The target is the Hpt domain-containing protein from Litorilinea aerophila.

Target sequence: MLYLKATGSLLPLCYHLHPPFASTSIGPARCCERNVMNQSMDNNKPDAASSESASLPPAISQEEFQAVVEMIGPDEPDLMVELIDTYLEESGMLVETLLQPPREDNQEARLRAAHSLKSSSASLGALHLSRLCADLEAYLRGRGGELDEERQVQQIVAERERVVLALQAEKARLQQS

Starting minibinder sequence: PLTEEEEAEIDFIGQNAEKILKALKTKEELREAYEILTKKIEKMEKAGESGVIYFQNKILRRKIEEALQ

Every structure and binding outcome described here is a model's prediction, and none has been measured in the laboratory.

The first mutant makes the edits E9D, F12L, G14A and I20S in the starting binder, our incumbent, or best design so far. Binder F12 rests against the target's C14 and H18, while G14 and I20 only graze target S123 and L10, and E9 has no lasting partner. The combination is expected to hurt binding. None of the new residues holds on to the target, and the binder moves, taking its Q15 off target A122 and S123 and its A17 off M71. Losing the aromatic ring at position 12 is a plausible cause, though the edits cannot be separated.

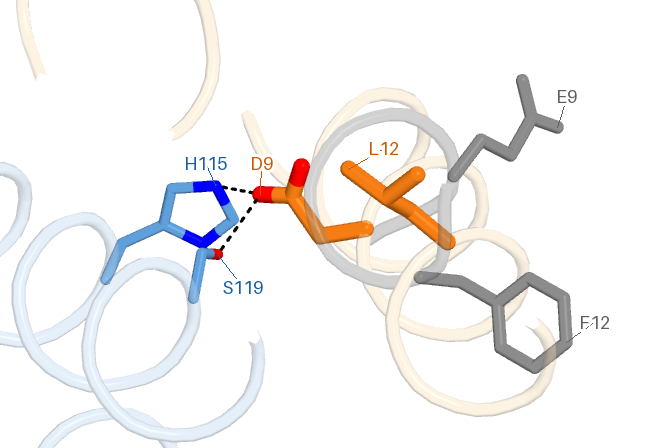
E9D and F12L near target H115 and S119, with the old binder overlaid on the new pose, old side chains in gray, new ones in orange and target residues in blue. Here and below, any dashes link polar atoms that lie close in one sampled model; the text goes by what most predictions agree on, which may be fewer bonds.

Next comes G51P, in the loop before the binder's third helix, where glycine lightly brushes target T86 and E90. This edit is expected to hurt badly. Proline makes the same faint contacts, but binder D11 loses its hydrogen bonds to target H115 and S119, even as binder E7 reaches H115. Glycine can adopt backbone angles that proline cannot, so the loop may need that freedom to seat the helices.

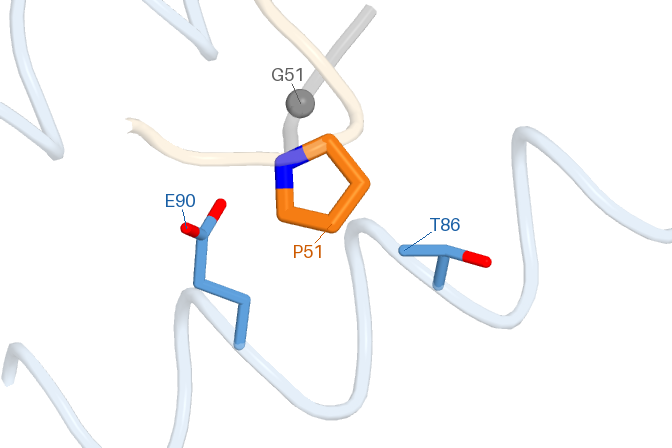
G51P beside target T86 and E90, with the old binder superimposed on the new pose.

Another mutant pairs E9I with E29P. Binder E9 has no regular contact, and E29, in the second helix, just reaches target L4. The pair is expected to hurt severely, and the model cannot place the binder with confidence, so there are no new contacts to interpret. Proline lacks a backbone amide hydrogen and may disturb the helix, but E9I could also contribute.

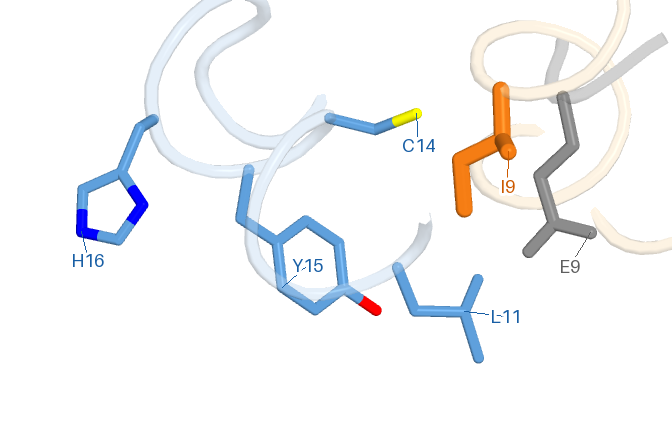
E9I with target L11, C14, Y15 and H16.

Now consider A8N with V52W. Binder A8 is not engaged, whereas V52, on the third helix, nestles against target T86, Y87 and S120 and hydrogen-bonds to E90 through its backbone. We expect these edits to hurt a great deal. N8 skims target H115, and W52 spreads across L83, Y87, S120, S123 and L124. Elsewhere, binder Q56 loses a hydrogen bond to target S123, and binder K22 its salt bridge to E70. Tryptophan may be too bulky here, gaining contacts at the expense of the surrounding fit.

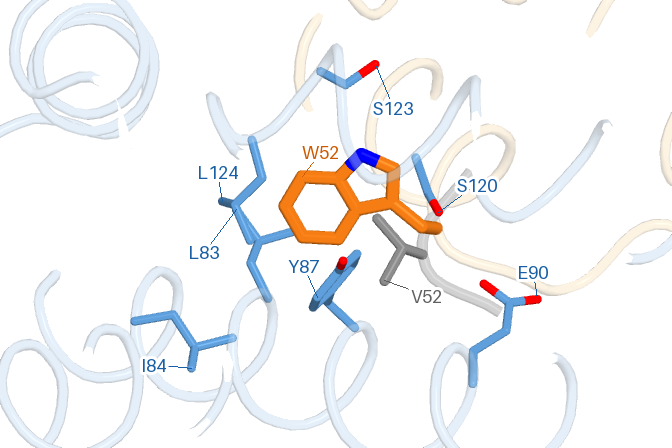
V52W among target L83, I84, Y87, E90, S120, S123 and L124.

The following mutant combines E9D and I59Y. Binder E9 lacks a stable partner, while I59 lies on a hydrophobic patch formed by target M71, I72 and L79. Together the edits are expected to hurt. D9 gains a hydrogen bond to target S9 and touches L11, but Y59 keeps only M71 and I72, and binder F55 and Q56 come away from L79 and L83, respectively. A long, flat ring probably suits this patch less well than compact isoleucine, although the edit is not tested alone.

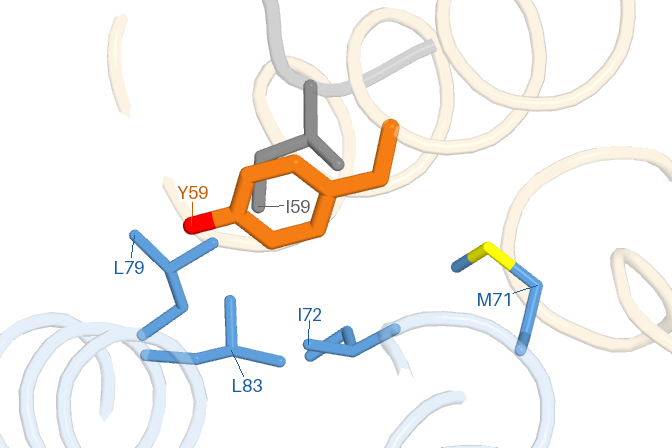
I59Y with target M71, I72, L79 and L83.

P1S and A8V change the binder's first residue and a position in its first helix, neither of which touches the target consistently. This mutant is expected to help, and it becomes the incumbent. S1 and V8 are no more engaged than the residues they replace, so their contacts do not explain the gain.

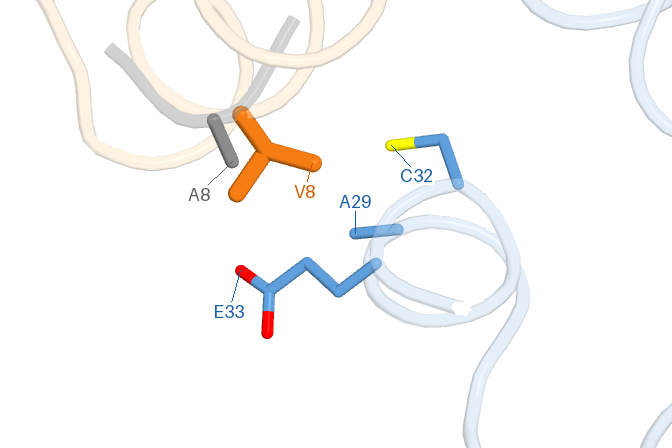
A8V and target A29, C32 and E33, with the old binder overlaid on the new pose.

On that background come V8A, F12Y, E18N and K39Y. In the incumbent, binder F12 touches target L11, C14, L17 and C32, and binder E18 lies against A67 and M71, close to the like charge of target E70. V8 and K39 make no persistent contact. The set is expected to help and is carried forward, which returns position 8 to alanine. Y12 meets target L11, C14, H18 and F21, while N18 keeps A67 and M71 and hydrogen-bonds to E70. A8 and Y39 remain unengaged. Replacing a repulsion with a hydrogen bond is an attractive explanation, but no single edit can claim the credit.

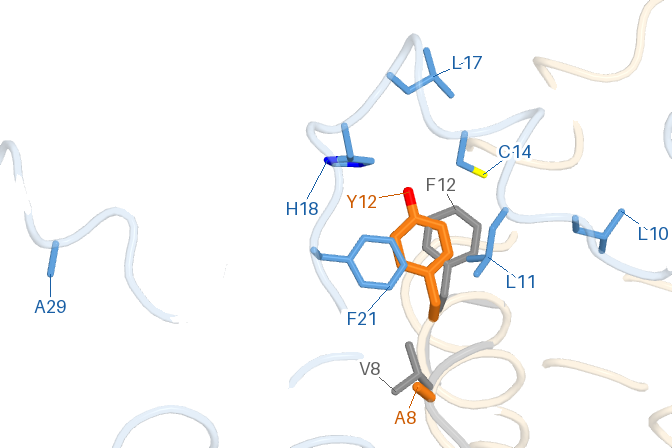
F12Y and V8A with target L10, L11, C14, L17, H18, F21 and A29.

Y12M then changes only the binder tyrosine that lies against target L11, C14, H18 and F21. It is expected to hurt greatly. Methionine finds no lasting contact, the binder repositions, and its E7 loses a salt bridge to target R112. Given that leucine also failed to engage here, this surface seems to need a broad aromatic ring, with hydrophobicity alone being insufficient.

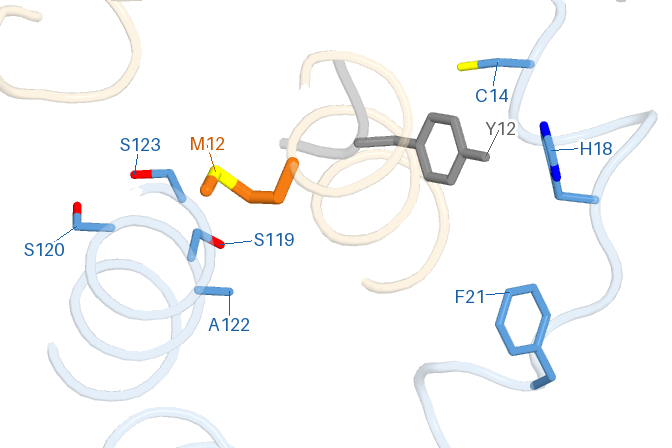
Y12M with target C14, H18, F21, S119, S120, A122 and S123.

Take L30K together with Q56L. Binder L30 has no steady partner, while Q56 leans on target L83 and hydrogen-bonds to the backbone of S123. This mutant is expected to hurt heavily. The binder adopts a different pose, with L56 against target L79 and L83 and K30 still unengaged. Leucine cannot supply the side-chain hydrogen bond that may fix the binder's position. Alternatively, a charge at position 30 may unsettle the binder's own fold.

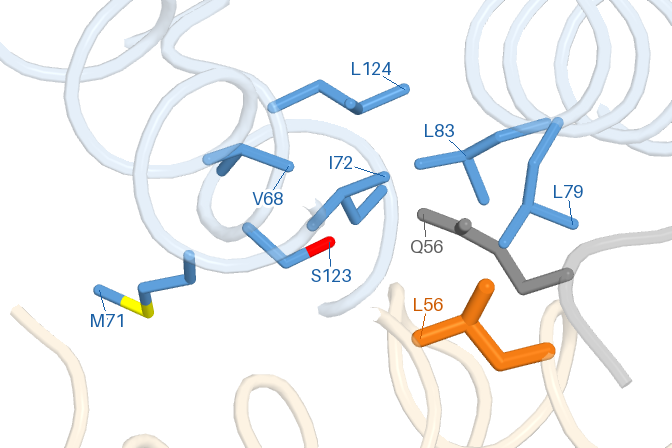
Q56L among target V68, M71, I72, L79, L83, S123 and L124.

The next mutant carries N18G, K19S, G51P and R62K. Binder N18 contacts target A67, M71 and E70, and K19 touches H18. G51 brushes T86 and E90, and R62 forms a salt bridge with E76. These edits are expected to hurt substantially. K62 preserves the bridge, but G18 and S19 merely graze target M71 and L17, and P51 adds no new contact. Binder D11 again loses its hydrogen bonds to H115 and S119, as with G51P alone. The proline may therefore account for much of the damage, with the shortened side chains perhaps adding to it.

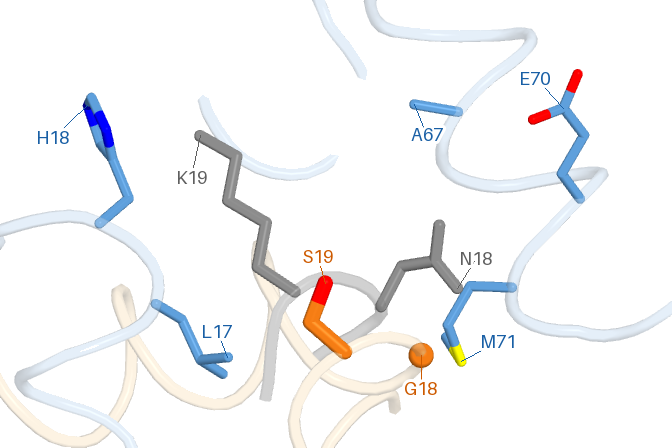
N18G and K19S with target L17, H18, A67, E70 and M71.

E9H, E28A, I53V and I59V arrive together. In this incumbent, binder E9 hydrogen-bonds to target S9 and touches L11, and E28 is unengaged. I53 sits against S119 and S120, and I59 against M71, I72, L79 and L83. The mutant is expected to hurt sharply, and no reliable placement emerges. Trimming both isoleucines could loosen the third helix's fit, but without trustworthy contacts that remains a guess.

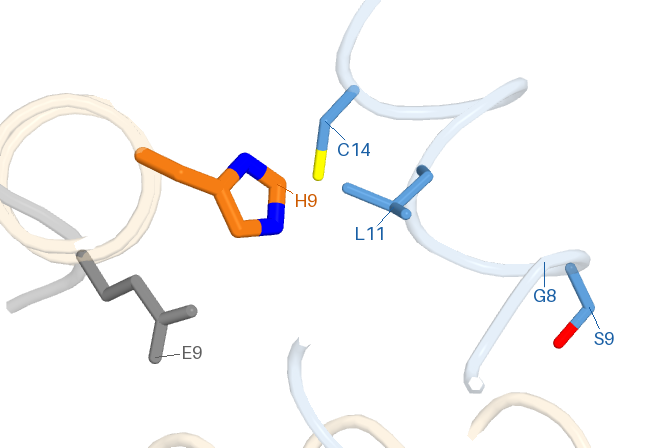
E9H with target G8, S9, L11 and C14.

I36L alters a residue of the binder's second helix that lies across target L4, G8, S9 and L10. It is expected to leave binding about the same, so the incumbent stays. Leucine retains L4 and G8, and binder E4 gains a salt bridge to target R141 while E7 loses its bridge to R112. This site apparently tolerates a change of shape between similar hydrophobic side chains.

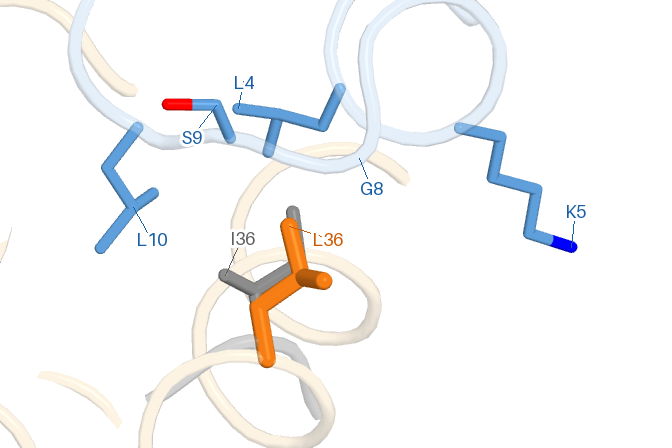
I36L beside target L4, K5, G8, S9 and L10.

V52T returns to the binder valine, which now touches target L83, Y87, S120 and L124 and bonds to E90 through its backbone. The edit is expected to help, giving a new incumbent. Threonine keeps all of these contacts except L83 and adds a side-chain hydrogen bond to E90, while binder Q56 settles against target S123. Unlike tryptophan, threonine is close to valine in size and shape, so it probably satisfies the nearby carboxylate without crowding the site.

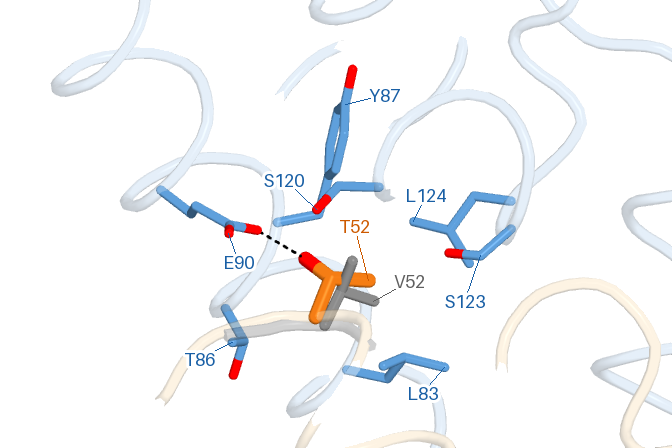
V52T among target L83, T86, Y87, E90, S120, S123 and L124.

With L37Y, the edit falls on a second-helix leucine that touches target L10. It is expected to hurt considerably. Tyrosine makes no stable contact, and the binder slides, losing the hydrogen bond between its N18 and target E70 and the contact between its K63 and M71. The larger ring may not fit where leucine does, either against the target or among the binder's own helices.

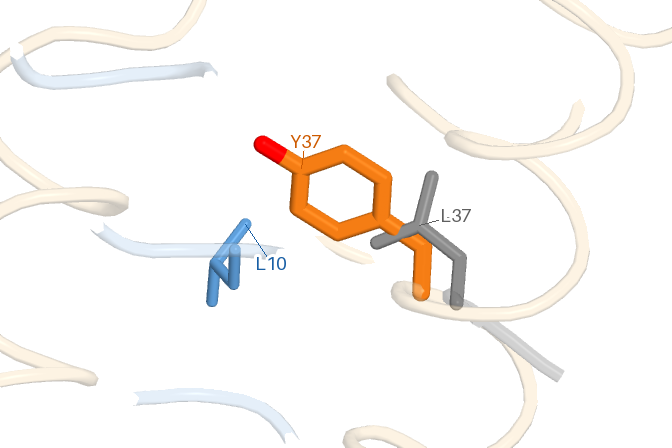
L37Y with target L10.

D11K and I13F both lie in the binder's first helix. D11 hydrogen-bonds to target H115 and S119, and I13 touches L10. The pair is expected to hurt by a wide margin. In the displaced binder, K11 only skims target A122, F13 lands on M71, and Q15 leaves A122 and S123. A long, positive lysine cannot accept hydrogen bonds as aspartate does, which is a likely cause, though the added bulk at position 13 may matter too.

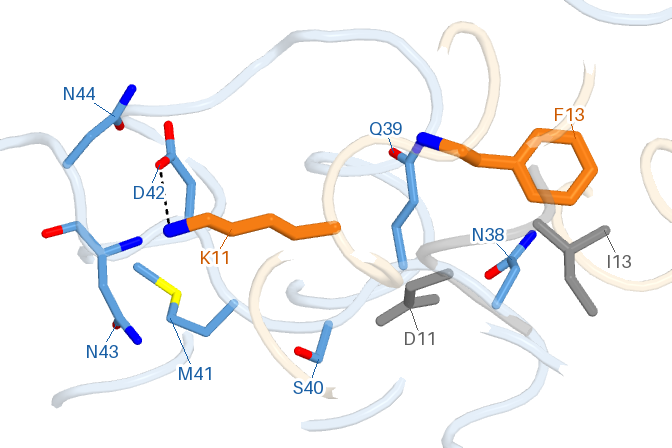
D11K and I13F with target N38, Q39, S40, M41, D42, N43 and N44, the old binder superimposed on the new pose.

A further mutant brings E9Y, Q15K, L21M and S50Y. Binder E9 touches target S9, and Q15 lies against A122 and S123, while L21 and S50 make glancing contact with M71 and E90. This combination is expected to hurt markedly. Y9 hydrogen-bonds to the backbone of target C14, K15 moves to S119, Y50 grazes T86, and M21 has no partner. The binder shifts, and its D11 loses H115 and S119. The new contacts seem a poor exchange for that polar anchor, but the responsible edit is unknown.

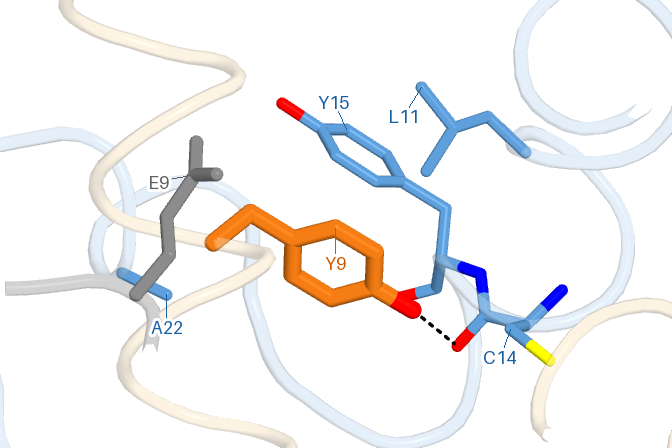
E9Y with target L11, C14, Y15 and A22, the old binder overlaid on the new pose.

The best design overall is the incumbent produced by V52T. It differs from the start by P1S, F12Y, E18N, K39Y and V52T. It is predicted to bind far better than the starting binder, and its interface is modelled with confidence.

Final sequence: SLTEEEEAEIDYIGQNANKILKALKTKEELREAYEILTYKIEKMEKAGESGTIYFQNKILRRKIEEALQ

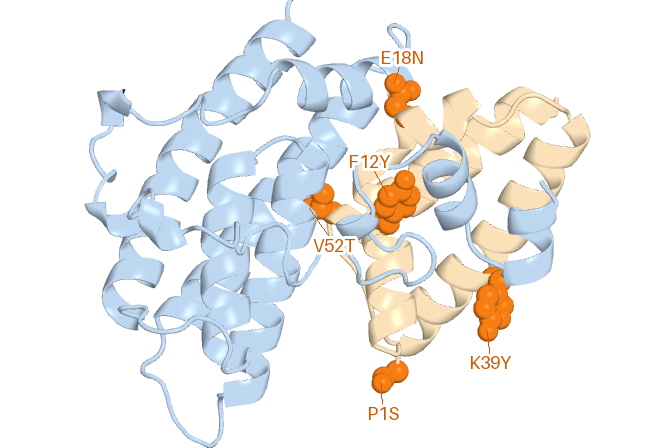
The final complex, with the target in pale blue, the binder in pale orange and the side chains that differ from the start as orange spheres.

For this target, the predictions favor an interface carried by the binder's first and third helices. On the first, they favor an aromatic ring at position 12 against target L11 and C14, aspartate at 11 for H115 and S119, and neutral asparagine at 18 beside E70. On the third, they favor threonine at 52, small enough to fit against Y87 and S120 and able to hydrogen-bond to E90. The best design also keeps Q56 bonded to the backbone of target S123, and hydrophobic F55 and I59 on the patch formed by M71, I72, L79 and L83. Its K22, R62 and K63 pair with the target's acidic E70 and E76. The second helix contributes through leucine at 37 and either isoleucine or leucine at 36.

The clearest things to avoid, each predicted to hurt on its own, are proline at binder position 51, methionine at 12 and tyrosine at 37. Evidence from combined edits also argues, less firmly, against large rings at 52 and 59, lysine at 11 and leucine at 56. Throughout, the predictions tend to favor side chains that preserve the binder's seating and suit the nearby polar groups over those that simply add bulk.